The target was a DUF503 domain-containing protein from an Armatimonadota bacterium, possibly a single domain of it: MRPLPGRLLSRPVATVGVLELTFRLEGCRSLKAKRQVLRSLIDRLRHRYEVSVAELEHQDAWDLTTIGVAVISANATLVRRMLDDLVDYADGSTDAELIEVHTELFGAGD

The starting binder was a nanobody, numbered here sequentially rather than by an antibody scheme: QVQLQESGGGLVQAGESLRLSCAASGGTSSIKVMGWFRQAPGKEREFVASITLSRSLIYAMDFVKGRFTISRDNSKNTLYLQMNSLKPEDTAVYYCAARNSDKLSFFPPSWDYWGQGTQVTVSS

In silico complex, binder last:
Amino acid sequence: MRPLPGRLLSRPVATVGVLELTFRLEGCRSLKAKRQVLRSLIDRLRHRYEVSVAELEHQDAWDLTTIGVAVISANATLVRRMLDDLVDYADGSTDAELIEVHTELFGAGD
Amino acid sequence: QVQLQESGGGLVQAGESLRLSCAASGGTSSIKVMGWFRQAPGKEREFVASITLSRSLIYAMDFVKGRFTISRDNSKNTLYLQMNSLKPEDTAVYYCAARNSDKLSFFPPSWDYWGQGTQVTVSS
Repeated sequence: MRPLPGRLLSRPVATVGVLELTFRLEGCRSLKAKRQVLRSLIDRLRHRYEVSVAELEHQDAWDLTTIGVAVISANATLVRRMLDDLVDYADGSTDAELIEVHTELFGAGD
Repeated sequence: QVQLQESGGGLVQAGESLRLSCAASGGTSSIKVMGWFRQAPGKEREFVASITLSRSLIYAMDFVKGRFTISRDNSKNTLYLQMNSLKPEDTAVYYCAARNSDKLSFFPPSWDYWGQGTQVTVSS
């Protein structure tokens, strides 16, 4: 049995950052129109950032969407900066109005 | 010169509620975002939630969902944090903060003005 340090158990190897971005889609009046806006937004996030992106909620609403974004790095400071940059980039969208953001970090240890 | 003054902290039992207030005064016309941070003993200051003053865009940590609500009064000089279903893990000094920029950030160094803090203690 190995002795452990008196402090357990941060995961020093990786930090995962998660965003939930809620958008209102002004002027959107059908699920078809929503899918075009959503596809464009998701594609832009994926191509600008090396992140995982998916719609999480409001799939049946035509004027509202919540998308999730996940990023991972061994560098916790980089994850935090990427999350801030992502939010700022998302807030600049002309097709959808960002109205609420939630975030969570895993493995950072603080 | 902007000054922020927190109030409403105290000792409560787990499951109870508190409402924190932050009064802003001085040259407040430059303020674009207000928010709350907290610092538990031995830990670094962490973001709780913020709101933009122009369009009420909310940025919040996930632990806030369903329990804490950030808001402000119509005069735009007072920020609130309604904290429901409090847990011992919420025990911390809560700080009001403000930014001159309307860009959102959960980094403490990005914030321009800070209050002195108000203590919240939640006993089991």

The site combined a helical stretch of the target, from R80 to D91, with a strand from E97 to L105 and another strand residue, E20. Its acidic side chains lay among hydrophobic ones such as V87, L98, I99 and V101. The nanobody's CDR2 and adjoining framework ran along the long strand, joined to it by backbone hydrogen bonds, while CDR3 rested on the helix. All structures and binding outcomes described here came from computation, not experiment. Each design was built on, and compared with, the best one so far, called the template.

The first design carried L104V in CDR3, where the leucine lay against the target's V87. It outperformed the starting nanobody in silico and became the template. Valine kept the same contact, so the contacts did not explain the gain, although a shorter side chain may have had less freedom to lose on binding.

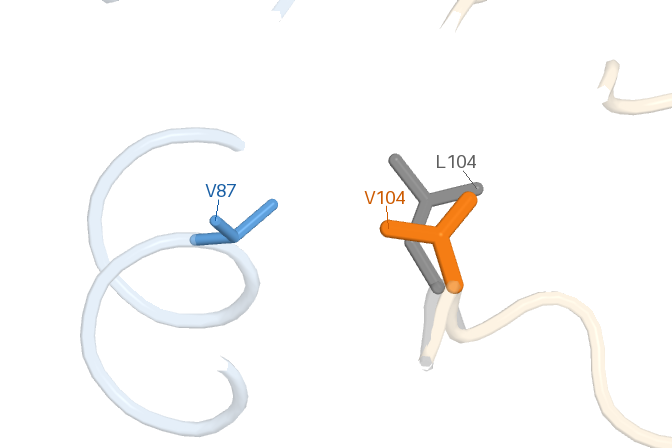
L104V beside target V87, with the old side chain in gray, the new one in orange and the target in blue. Here and below, any dashes link polar atoms that lie close in one sampled model; only those that persist from model to model count as bonds in the text.

Next came L57V and Y59F in CDR2. The leucine had rested on target L98, I99 and E100, and the tyrosine on V87, V101 and T103. This design was predicted to bind far worse. The nanobody could no longer be placed reliably on the target, and the cause could have been the shortened side chain at 57, the missing hydroxyl at 59, or both.

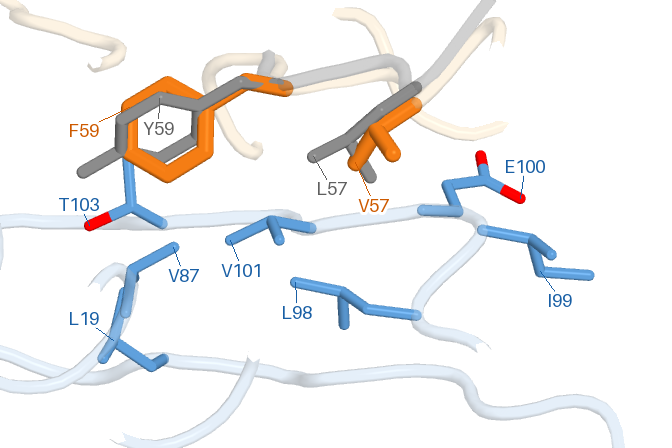
L57V and Y59F among target residues including V87, L98, I99, V101 and T103.

Y59R changed only the tyrosine, which spanned the target's helix at V87 and its strand at V101 and T103. The result was inferior by the score. Arginine formed a salt bridge with target D84 and still touched V101, but left V87 and T103. Binder R55 also lost its salt bridge to E97, and binder K65 its contact with H102. The new charge pair apparently did not repay the loss of the ring's packing.

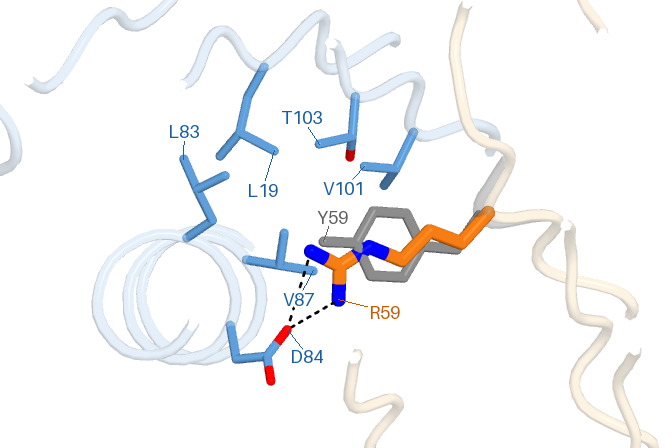
Y59R with nearby target residues, including D84, V87, V101 and T103.

In CDR3, S105H replaced a serine that hydrogen-bonded to target D84. By the model, this design was much less likely to bind. Histidine leaned on D84 without the hydrogen bond. Although binder F107 reached target T77, CDR2 lost contacts with E97, E100 and T103, suggesting that the bulky ring disturbed the fit well beyond its own position.

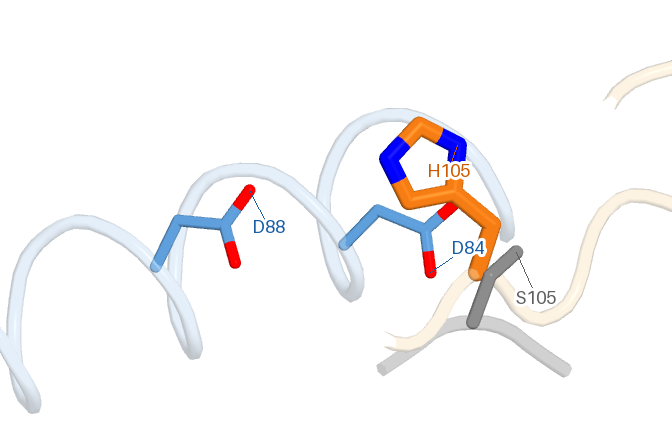
S105H next to target D84 and D88.

Another design paired L57E with F106M. The leucine had covered target L98 through E100; the phenylalanine had nestled among R80, L83, T103 and L105, with its backbone hydrogen-bonded to D84. The pair underperformed badly in silico and gave no dependable binding geometry. A carboxylate beside hydrophobic residues and the acidic E100 was a plausible cause, but this design could not separate it from the loss of the ring.

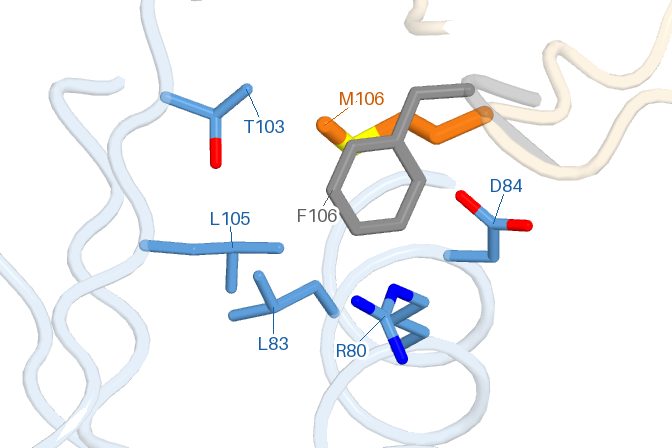
F106M, overlaid on the template's pose, among target R80, L83, D84, T103 and L105.

R55K altered a CDR2 arginine that formed salt bridges with target D91 and E97 and a hydrogen bond to the backbone of L98. Predicted binding was about the same, and the template kept its arginine. Of those contacts, lysine retained only the D91 bridge, while binder Y59 gained a hydrogen bond to D84. A positive charge near D91 may have been most of what this position needed.

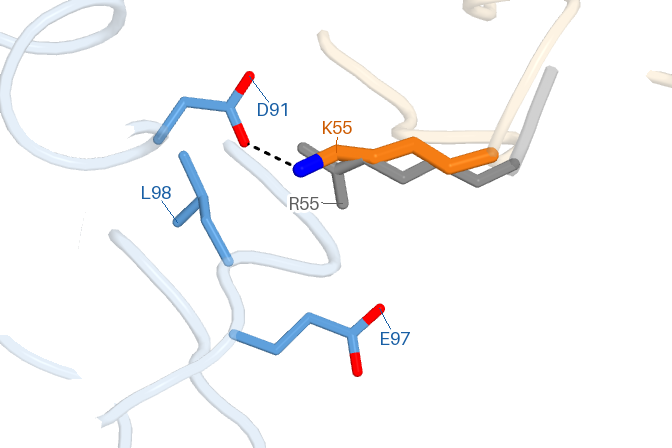
R55K facing target D91, E97 and L98.

S105E and F107M were then made together, replacing the serine bonded to target D84 and a phenylalanine that only grazed R80 and D84. The score rated this design far inferior. Glutamate put a negative charge close to D84, methionine just brushed R80, and CDR2 lost contacts with E97, L98 and T103. Trading a hydrogen bond for repulsion was the likeliest problem, though neither mutation was tested alone.

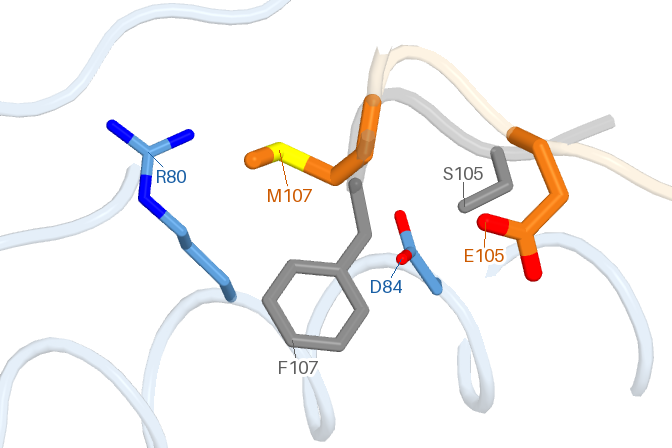
S105E and F107M near target R80 and D84.

The following design combined S56T, at a serine in faint contact with target I99, and L57V, at the leucine lying over L98, I99 and E100. It was far less likely to bind, by the model, and no trustworthy complex emerged. Both designs containing L57V had now behaved this way, which cast suspicion on the shorter, beta-branched valine without isolating it.

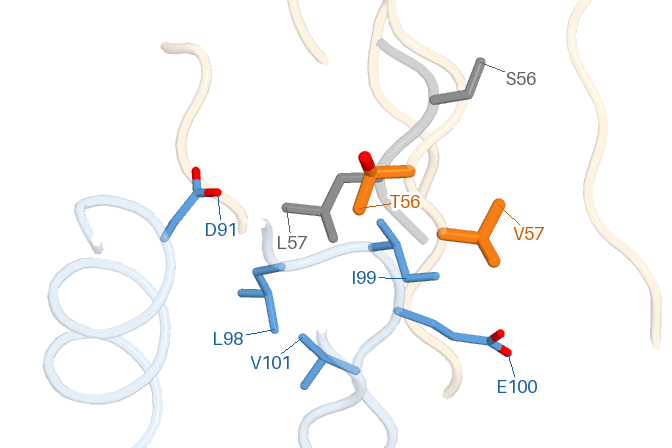
S56T and L57V, superimposed on the template's pose, beside target D91 and L98 through V101.

In CDR3, K103S was combined with F107W. The lysine had lain against target D88 and formed a salt bridge with it, while the phenylalanine had lightly touched R80 and D84. Binding was predicted to be much worse. With the nanobody's placement uncertain, new contacts could not be read; the lost charge, the larger ring or both could have been responsible.

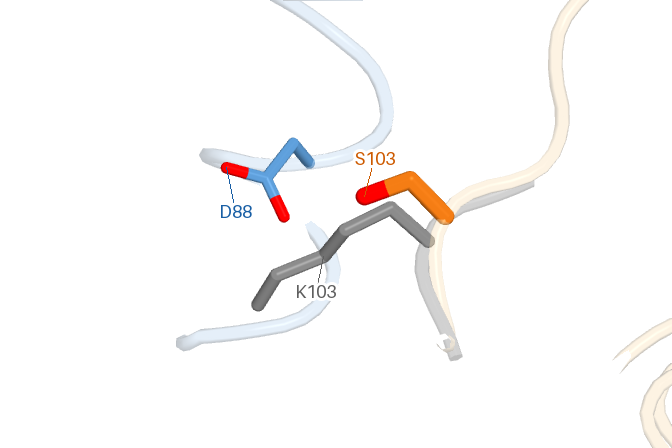
K103S, laid onto the template's pose, opposite target D88.

Y59W and S105T enlarged two residues at once: the tyrosine on target V87, V101 and T103, and the serine bonded to D84. This design was superior by the score, and both mutations joined L104V in the template. Tryptophan covered V87 and V101 and hydrogen-bonded to T103, while threonine preserved the bond to D84. Binder I58 gave up its contact with E100 but gained a backbone hydrogen bond to I99, and F107 reached R81. Binder D62 moved away from the like-charged E20, although K103 lost its salt bridge. The broader ring and extended backbone pairing probably helped, but this comparison could not divide the credit between the mutations.

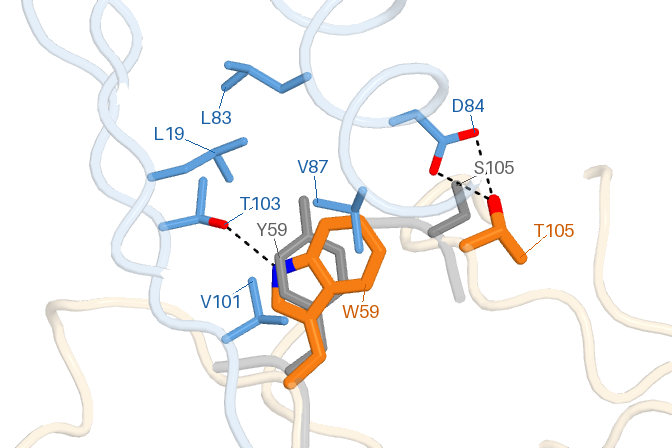
Y59W and S105T with target residues including D84, V87, V101 and T103.

On this template, L57Y put an aromatic ring where leucine met target L98, I99 and E100. The design underperformed by a wide margin in silico and had no convincing docked arrangement. As a single mutation, it showed that position 57 was sensitive in its own right, perhaps because a long, rigid side chain did not fit against the strand.

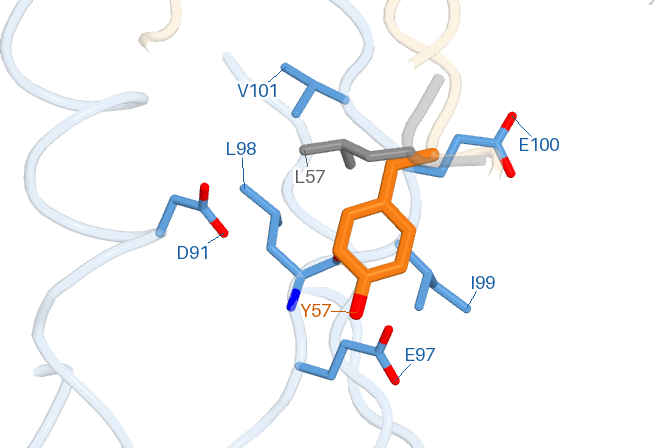
L57Y, placed on the template's pose, alongside target D91 and E97 through V101.

F107L changed a CDR3 phenylalanine that by now sat against target R80, R81 and D84. The design was predicted to bind better and became the template. Leucine touched the same residues, so the contacts offered no clear explanation. A smaller aliphatic side chain may simply have settled more easily on the helix.

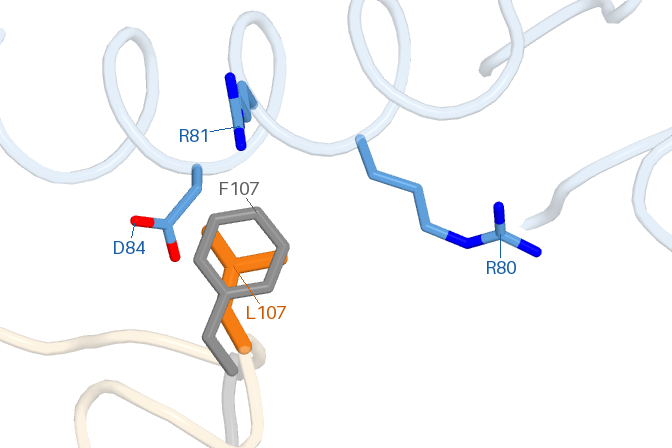
F107L against target R80, R81 and D84.

L57W introduced tryptophan in place of the leucine contacting target L98, I99 and E100. By the score it was far inferior, and the model settled on no reliable complex. Together with the tyrosine result, this suggested that the position needed a particular size and shape, and that extra hydrophobic surface was no substitute.

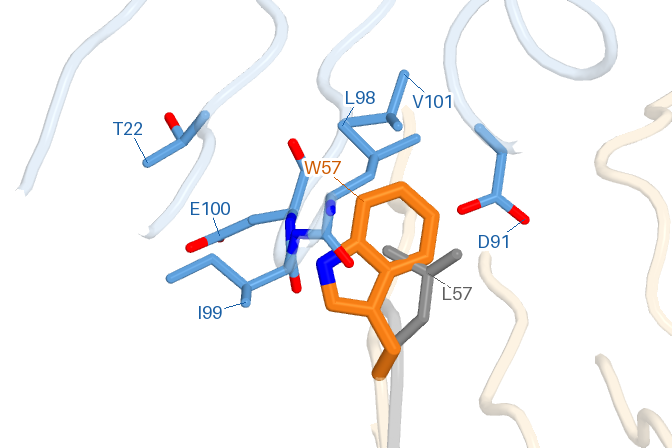
L57W, overlaid on the template's pose, near target T22, D91 and L98 through V101.

K103R exchanged one basic residue for another where the lysine still touched target D88 without a salt bridge. The design performed on a par with the template in silico and was not carried forward. Arginine kept the contact and restored the bridge. Such a charge pair may add little, since both partners must shed water to form it.

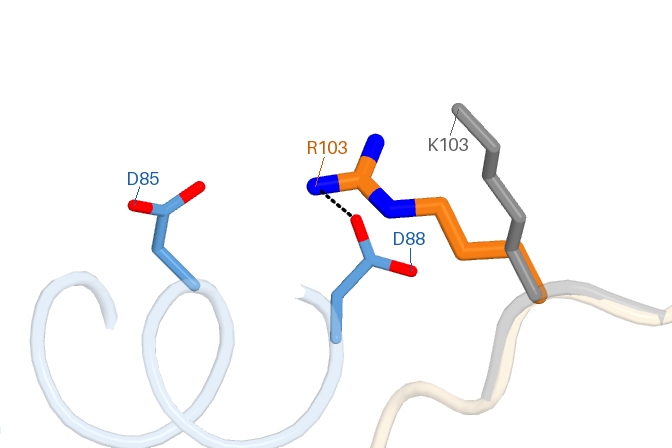
K103R beside target D85 and D88.

W59D substituted aspartate for the tryptophan that covered target V87 and V101 and hydrogen-bonded to T103. The model judged this design much less likely to bind and could not position it with confidence. A short, charged side chain probably left the valines uncovered while bringing negative charge near target D84.

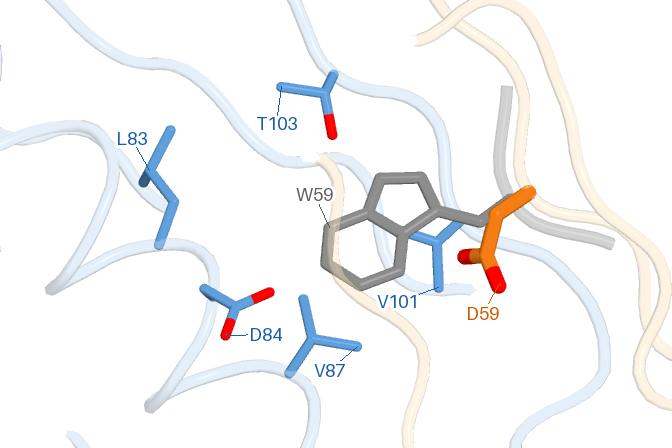
W59D, superimposed on the template's pose, among target L83, D84, V87, V101 and T103.

W59Y returned the original tyrosine to the same spot, where tryptophan engaged target V87, V101 and T103. It was predicted to bind far worse. Tyrosine touched V101 and T103 but lacked the V87 contact and the hydrogen bond. Binder I58 again touched E100, and D62 was back near the like-charged E20. Because T105 stayed in place, this reversal isolated the value of tryptophan in this template, where it seemed to span helix and strand more effectively.

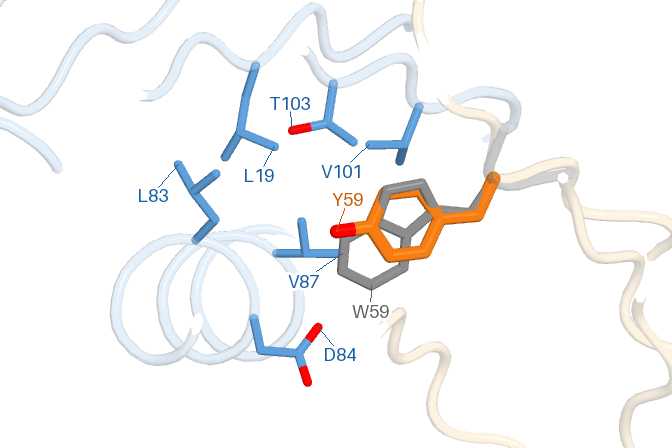
W59Y with target residues including L83, V87, V101 and T103.

I58L and F106M changed an isoleucine whose backbone paired with target I99 and V101, and a phenylalanine that lay on R80, L83 and D84. The design underperformed the template in silico. Both positions kept their backbone hydrogen bonds, but methionine packed only against R80. New contacts from binder W59 to D84 and M61 to L105 evidently did not compensate. Reduced packing at 106 was the likelier cause, although I58L could not be excluded.

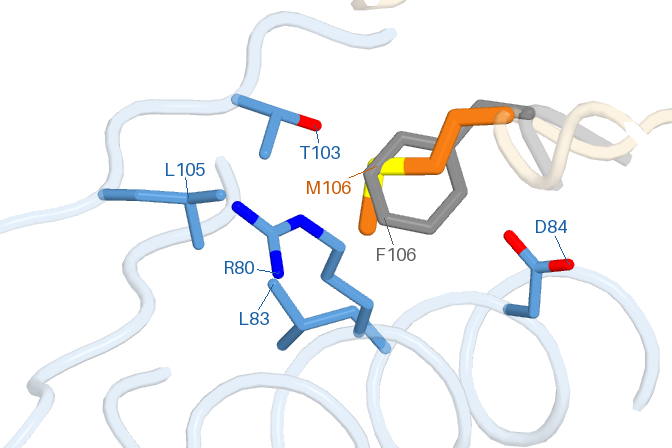
F106M amid target R80, L83, D84, T103 and L105.

The best design overall carried Y59W, L104V, S105T and F107L. It had a confidently modelled interface and was predicted to bind far better than the starting nanobody. Its sequence was: QVQLQESGGGLVQAGESLRLSCAASGGTSSIKVMGWFRQAPGKEREFVASITLSRSLIWAMDFVKGRFTISRDNSKNTLYLQMNSLKPEDTAVYYCAARNSDKVTFLPPSWDYWGQGTQVTVSS

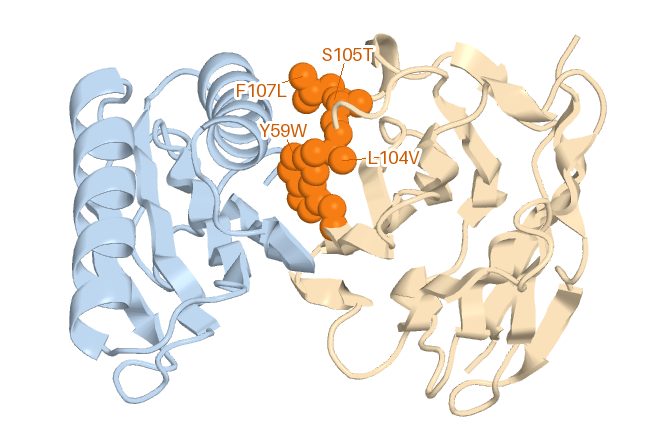
The whole final complex, with the target in pale blue, the binder in pale orange and the side chains that differ from the start as orange spheres.

Against this target, the predictions favored a binder that paired with the strand through the backbone of its residues 58, 60 and 62 and covered the neighboring hydrophobic surface with well-fitted side chains. Binder position 59 did best with tryptophan, which reached target V87 and V101 and hydrogen-bonded to T103. Position 57 favored leucine over target L98 through E100; every design that replaced it lost a reliable predicted complex.

Along the helix, the predictions favored a small hydroxyl-bearing residue at binder position 105 to hydrogen-bond with target D84, valine at 104, leucine at 107 and, on less direct evidence, phenylalanine at 106. Lysine and arginine served about equally at binder positions 55 and 103, opposite target D91 and D88, and an added salt bridge did not by itself improve predicted binding. The changes to avoid, by the model, were aromatic rings at 57, a charge of either sign at 59 and histidine at 105. Paired mutations also argued, less firmly, against valine or glutamate at 57 and against an acidic residue at 105 facing the target's D84.